# Mutating an antibody Fv against a Flavobacterium T9SS sorting domain protein

Target, a T9SS type A sorting domain-containing protein from Flavobacterium: AIASDVQLEVVNVFEALAYPNPFAENFKLDVKTNSEANIQVRVYDMIGKLVEDKMINASDIQNFELGNQYPSGVYNVIVSQESNTKTLRVIKR

Starting Fv, with heavy (HC) and light (LC) chains each numbered sequentially: VH: EVKLVESGPELKKPGETVKISCKASGFTSTRTFMNWVKQAPGKGLKWMGWIYLSSGTTTYADDFKGRFAFSLETSASTAYLQINNLKNEDTATYFCARERSNDTYFDYWGQGTTLTVSS VL: DIVMTQAPATLSVTPGDRVSLSCRASQSILDFLYWYQQKSHESPRLLLKYASTLASGIPSRFSGSGSGSDFTLTINSVEPEDVGMYYCQNNMSLPSTFGGGTKLEIK

Backbone model:
């Protein structure tokens, strides 16, 4: 184990990952949460323009596909639930 | 423990090529961008671009398109910055810095490689 | 490109002073603002992530505030070891950009 932060405390579980990364057609989110509140997903392109903003039920998030018609490039994906936020960087080929 | 160890100082003449290494240990290459940052003497920090460690995908800032190339040797856990056709303005300290794709800050930095280009 | 403007350029203080360093972005970067400390002849060290969250191992005298385009780093009671350069960074957009830095020095 290399990351010491993951061993300290299980107090608030909100983690998010995007896969595949890089992606060719679309990507999905793997969100770990102990909340049932809706999840907001906002996607910004390289110059800071908002290109997608979705509110998704927590139960549906793992099947939700994103990124299909994005131009090739890098995107910031902001995943929010209640007061929790995670930022992901993904690469469209 | 996460470490980024860069290659030692370089003295070069204009027109030559340099290859700076950044050896990584203490973490896996998944979900990791290796950033390169230039700091000219007495100046601030300037982002040069990155390489995504699991795929080798690169992005360069506009000022660093052309003579600069990022690459990887995965068997040695090493990222490289190559600068071709060196110019006097390439004199600077070059840092590698780790960014996880799910945490967009530079949490670990190499110690810096000082490059001096003079005729 | 998002321009990051830091002020003041130099801050000369006495140990124990409370100081504030300003960082402004030319457009909103939400909370994708990071602060780094660079001591003489060293590499930068992460101080604050997401504008206001202390990085691991950073003393609690450091704090951050702001969101959007106006951000502040505060050192509640400056200590002699705090001498160095302080940089803010936008990492919402590409290219990632740094401010010009604020030099903190002891009178």

All structures here were computed, and the binding outcomes were inferred from those models rather than measured.

1. HC W50Y reduced predicted binding sharply. HC Trp50, in CDR-H2, had rested against target Val74, and with tyrosine there the complex could not be modelled reliably. The smaller, more polar ring may have covered this hydrophobic spot less well.

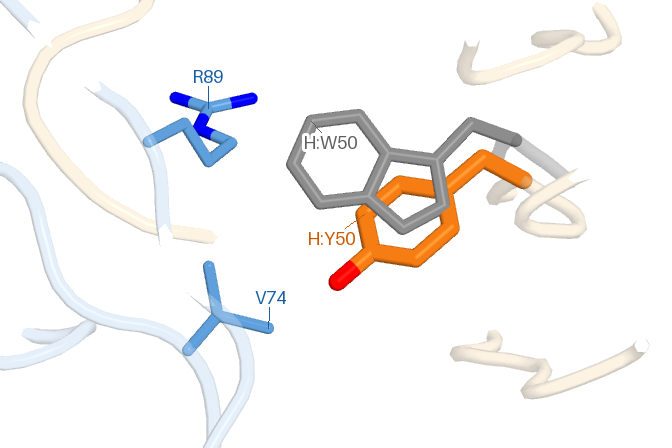
HC W50Y with target Val74 and Arg89, with the old side chain in gray, the new in orange and target residues in blue. Only one of the repeated predictions is pictured each time, with dashes for its possible hydrogen bonds; only those that persist from model to model count as bonds in the text.

2. HC G26R/LC F32Y came out behind in the prediction. HC Gly26 had made no consistent contact, whereas LC Phe32, in CDR-L1, had lain against target Ile78 and Thr87. The candidate had no dependable binding geometry. An added hydroxyl might fit poorly there, but losing the flexible glycine could also have mattered.

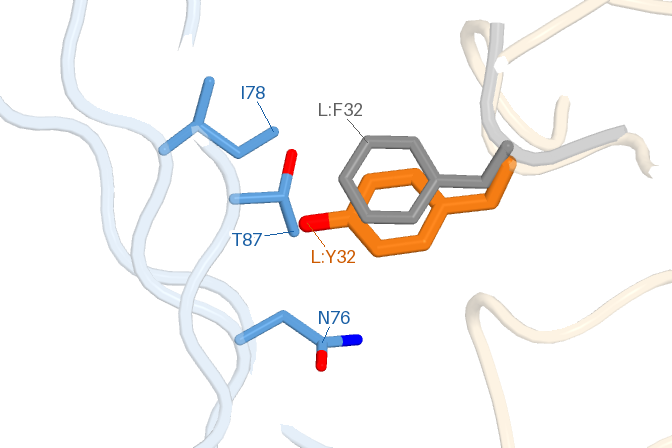
LC F32Y with target Asn76, Ile78 and Thr87.

3. HC S101Y left predicted binding essentially unchanged. Tyrosine preserved this CDR-H3 position's main-chain hydrogen bond with target Arg89, while adding contact with target Leu17 and a hydrogen bond to the target Ala18 backbone. However, HC Arg31 and HC Asn102 both lost Leu17, so the ring seemed to replace existing contacts. The baseline kept serine.

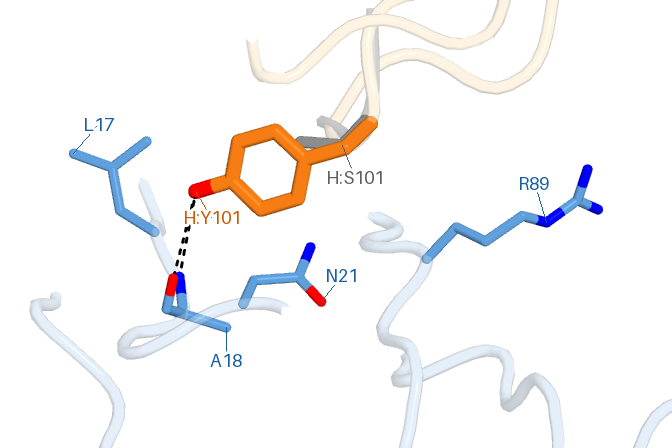
HC S101Y with target Leu17, Ala18, Asn21 and Arg89.

4. HC T28Q/LC L30D produced a large predicted loss. HC Thr28 had no regular partner, while LC Leu30, in CDR-L1, had leaned on target Tyr44. No trustworthy pose emerged. A carboxylate would be a poor substitute for leucine against an aromatic ring, although the two mutations were not separated.

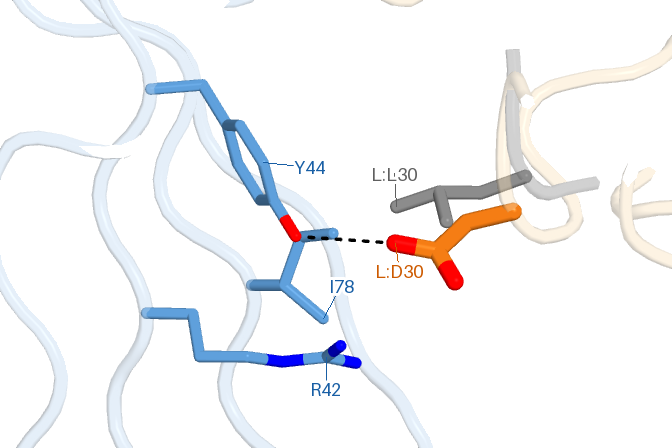
LC L30D with target Arg42, Tyr44 and Ile78.

5. With HC D103E/LC N91D, predicted affinity increased. In CDR-H3, HC Glu103 retained the aspartate's salt bridge to target Lys86. In CDR-L3, LC Asp91 kept its backbone hydrogen bond to target Arg89 and turned the asparagine's other hydrogen bond into a salt bridge, while LC Leu94 lost contact with target Val74. A second acid beside Arg89, already paired with HC Glu99, was a plausible source of the gain, but neither mutation was tested alone. Both entered the baseline.

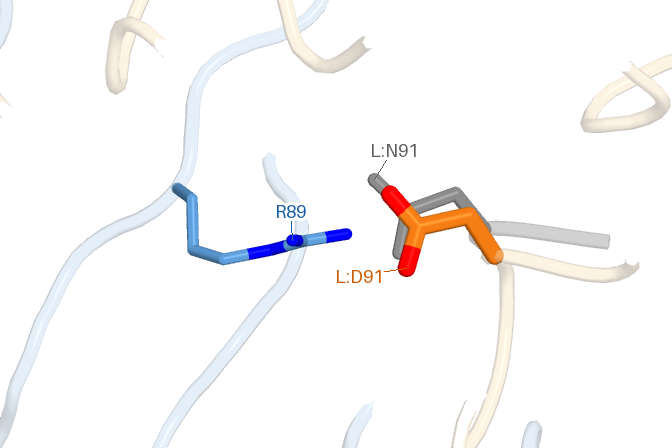
LC N91D with target Arg89.

6. The HC S101N candidate was predicted to bind worse than this new baseline. Asparagine kept serine's main-chain bond with target Arg89, added another hydrogen bond to that backbone and packed against the residue. These extra contacts did not explain the loss.

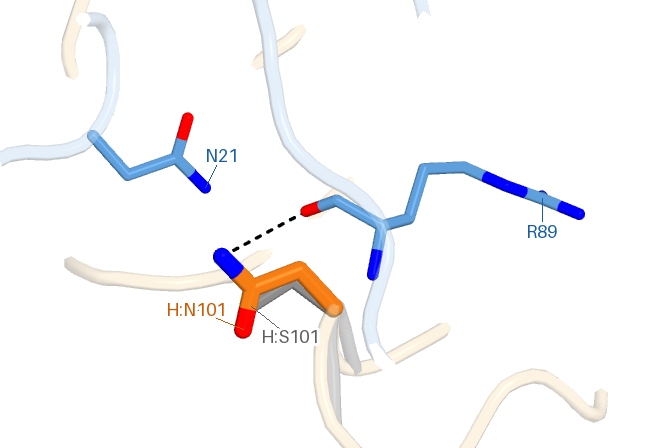
HC S101N with target Asn21 and Arg89.

7. HC S55G/HC E99P fell far behind in the prediction. Glycine gave up the CDR-H2 contact with target Pro22, and proline removed the CDR-H3 salt bridge to target Arg89. The main-chain bond to Arg89 passed from HC Ser101 to HC Asn102, suggesting a shifted loop. HC Arg31 and HC Thr57 lost their contacts, while HC Phe33 gained target Val74 and HC Asn102 gained target Leu88. The missing charge and proline's rigidity were likely costs, though glycine may have contributed.

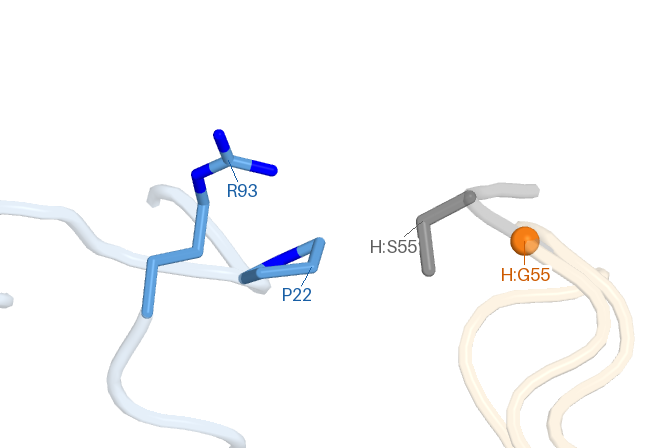
HC S55G with target Pro22 and Arg93.

8. Predicted affinity decreased steeply with HC S101M. Methionine retained serine's main-chain bond and touched target Ala18, Asn21 and Arg89, while LC Ser93 lost target Ile47. Bulk alone could not account for the result, since tyrosine had been tolerated on the earlier baseline, and the contacts offered no clear cause.

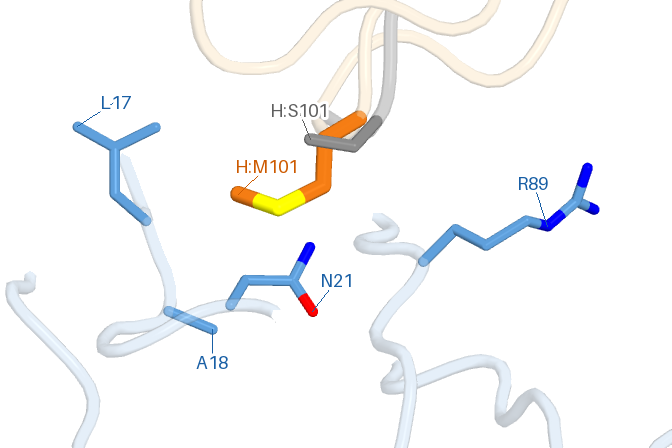
HC S101M with target Leu17, Ala18, Asn21 and Arg89.

9. HC S55L greatly reduced predicted binding. Leucine touched target Pro22 as serine had, but HC Tyr52 lost both its hydrogen bond and its packing with target Asn21, and HC Thr57 lost target Ile91. HC Ser101 gained some contact with target Arg89. The larger side chain probably disturbed how the neighboring CDR-H2 residues sat on the target.

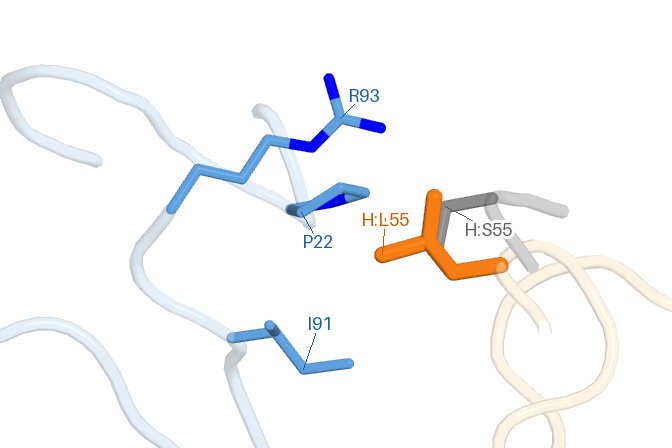
HC S55L with target Pro22, Ile91 and Arg93.

10. For HC N102L/HC T104D, the predicted loss was large. In CDR-H3, HC Asn102 had touched target Leu17, and HC Thr104 had lain against target Thr87 and Arg89. The candidate could not be placed with confidence. Leucine beside leucine and an acid beside arginine looked compatible, but one or both may have upset the loop's shape.

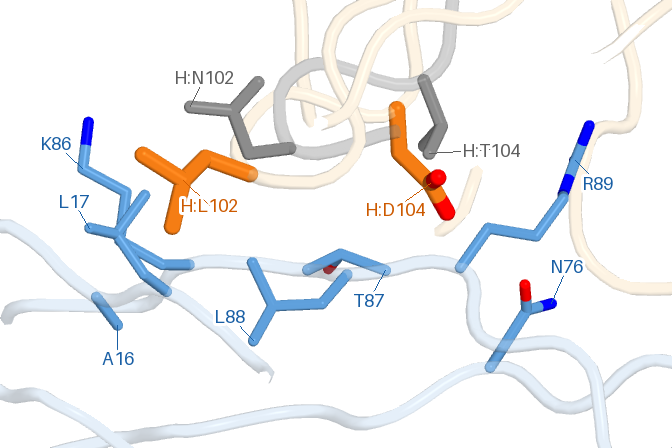
HC N102L/HC T104D with target Ala16, Leu17, Asn76, Lys86, Thr87, Leu88 and Arg89.

11. HC Y52W/LC L30F was predicted to bind much worse. HC Tyr52 had hydrogen-bonded to target Asn21 and packed against Asn21, Pro22 and Ile91; tryptophan kept only Ile91. LC Phe30 retained target Tyr44 and added Ile78, but HC Ser55, HC Thr57 and LC Met92 each lost a contact. The two larger rings may have unseated the Fv, and their effects could not be distinguished.

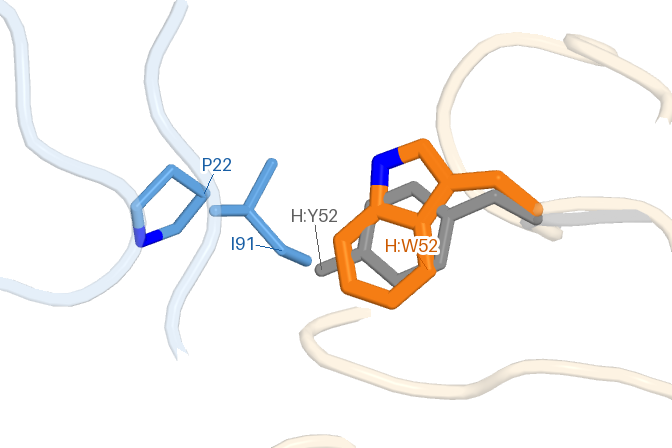
HC Y52W with target Pro22 and Ile91, with the old binder superimposed on the new pose.

12. LC L94I improved predicted binding. Like leucine, this CDR-L3 isoleucine packed against target Met46 and shared a main-chain hydrogen bond with it, while LC Ser93 lost target Ile47. The contacts did not explain the gain, though branching nearer the backbone might have steadied the loop. The mutation joined the baseline.

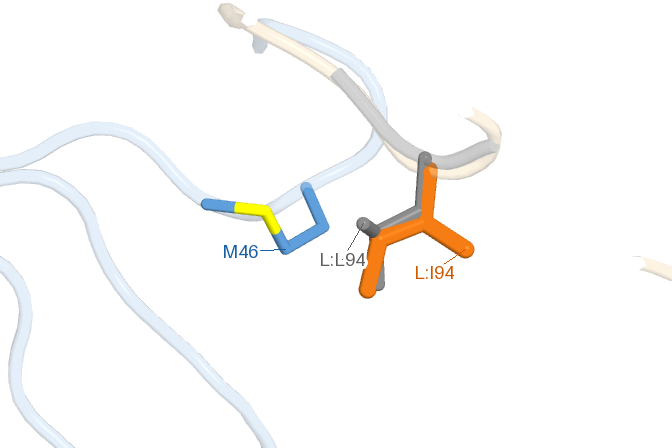
LC L94I with target Met46.

13. HC Y52R brought a steep decrease in predicted affinity. Where tyrosine had engaged target Asn21, Pro22 and Ile91, arginine left the binding mode unresolved. A flexible, charged chain presumably could not reproduce a flat ring with a well-placed hydroxyl.

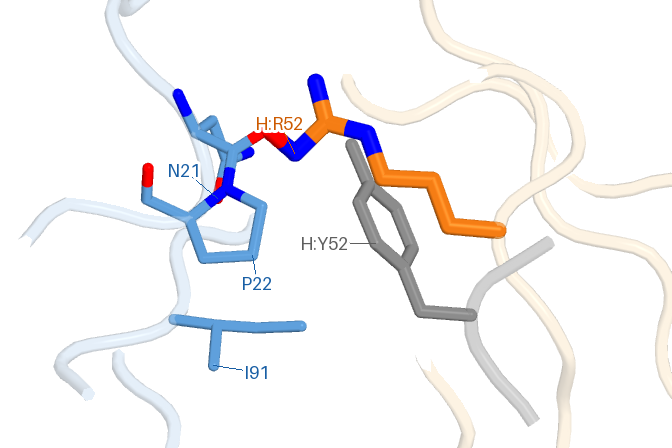
HC Y52R with target Asn21, Pro22 and Ile91.

14. HC W50V came out well behind in the prediction. In this baseline, HC Trp50 contacted both target Val74 and Arg89, and valine gave no credible complex. Together with the tyrosine result, this suggested that the site needed the broad indole, with neither a single ring nor a small hydrophobe sufficing.

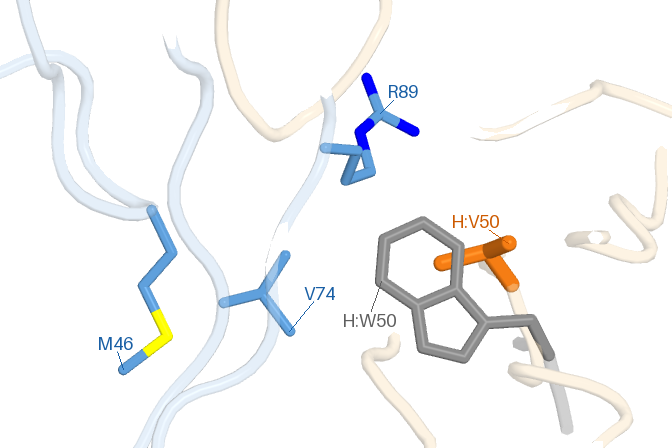
HC W50V with target Met46, Val74 and Arg89.

15. With HC F33E/HC Y52H, predicted binding was severely reduced. HC Phe33, in CDR-H1, had covered target Arg89 and Ile91, and HC Tyr52 had spanned target Asn21, Pro22 and Ile91. The resulting model was too uncertain to assign contacts. Both replacements offered less nonpolar surface for Ile91, a possible shared cause.

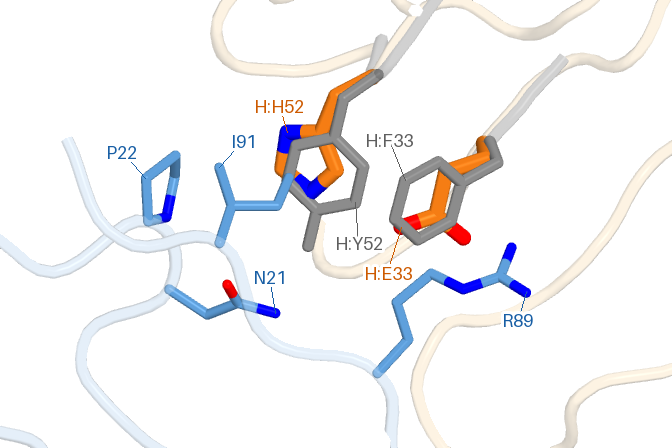
HC F33E/HC Y52H with target Asn21, Pro22, Arg89 and Ile91.

16. HC R31E/HC Y52Q gave a major predicted loss. HC Arg31, in CDR-H1, had packed against target Leu17, whereas glutamate only grazed Leu17, Ala18 and Asn21. HC Gln52 kept target Pro22 and Ile91 but lost tyrosine's hold on Asn21. Either change could have been responsible, although every candidate lacking HC Tyr52 had fared poorly.

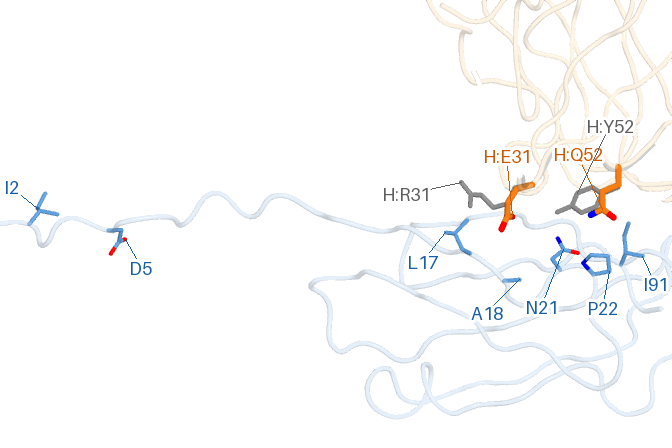
HC R31E/HC Y52Q with target Ile2, Asp5, Leu17, Ala18, Asn21, Pro22 and Ile91.

17. The LC L30W candidate was predicted to bind far worse. Leucine had fitted against target Tyr44, but tryptophan yielded no reliable pose. Read alongside the paired aspartate and phenylalanine mutations, this hinted that the site preferred a medium-sized aliphatic side chain.

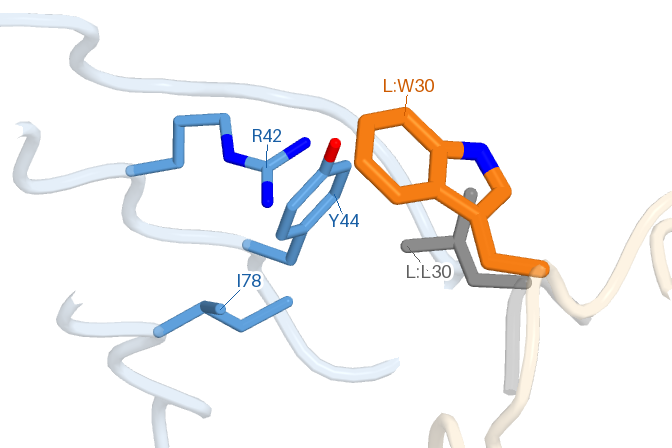
LC L30W with target Arg42, Tyr44 and Ile78, with the variant superimposed on the earlier design's pose.

18. Predicted affinity dropped substantially with HC R31S/HC T104A. HC Ser31 lacked arginine's contact with target Leu17, and HC Ala104 merely brushed target Thr87 and Arg89, where threonine had packed against Arg89. Shortening both side chains probably left gaps, with the share of each unknown.

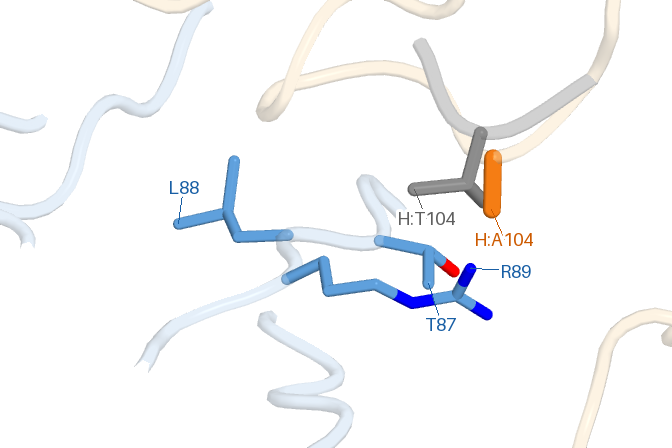
HC T104A with target Thr87, Leu88 and Arg89.

The best design was candidate 12, carrying HC D103E/LC N91D/LC L94I. It had a confidently modelled interface and was predicted to bind far better than the starting Fv.

Final Fv: VH: EVKLVESGPELKKPGETVKISCKASGFTSTRTFMNWVKQAPGKGLKWMGWIYLSSGTTTYADDFKGRFAFSLETSASTAYLQINNLKNEDTATYFCARERSNETYFDYWGQGTTLTVSS VL: DIVMTQAPATLSVTPGDRVSLSCRASQSILDFLYWYQQKSHESPRLLLKYASTLASGIPSRFSGSGSGSDFTLTINSVEPEDVGMYYCQNDMSIPSTFGGGTKLEIK

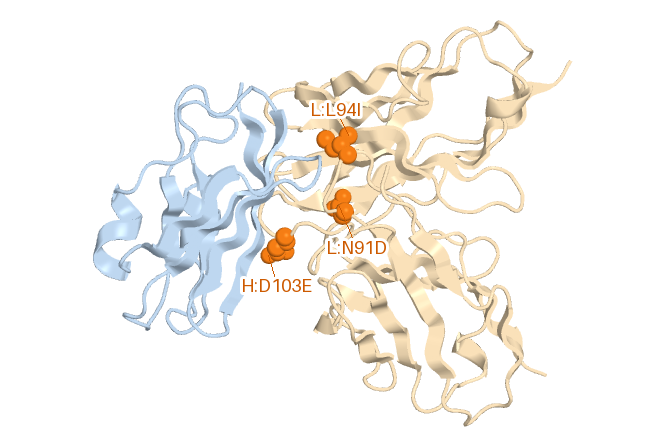
The final complex, with the target in pale blue, the binder in pale orange and side chains differing from the start as orange spheres.

The predictions favored a binder organized around target Arg89, with acids at HC Glu99 and LC Asp91, a main-chain bond from HC Ser101, and packing from HC Phe33, HC Trp50 and HC Thr104. HC Glu103 was retained, but its salt bridge to target Lys86 was not among the final model's contacts.

Around that center, the models preferred tryptophan at HC position 50 for target Val74, and HC Tyr52 for target Asn21, Pro22 and Ile91, with a small serine at HC position 55. LC Leu30 suited target Tyr44, and the branched LC Ile94 suited target Met46. Support for HC Arg31 against target Leu17 and LC Phe32 against target Ile78 was weaker, coming only from paired mutations.

The predictions argued against replacing the CDR-H2 aromatics, enlarging HC Ser55 or LC Leu30, or trading nonpolar packing for charge. Extra contacts at HC position 101 brought no predicted benefit. The predicted gains came from conservative mutations that preserved existing backbone bonds while adjusting charge or shape.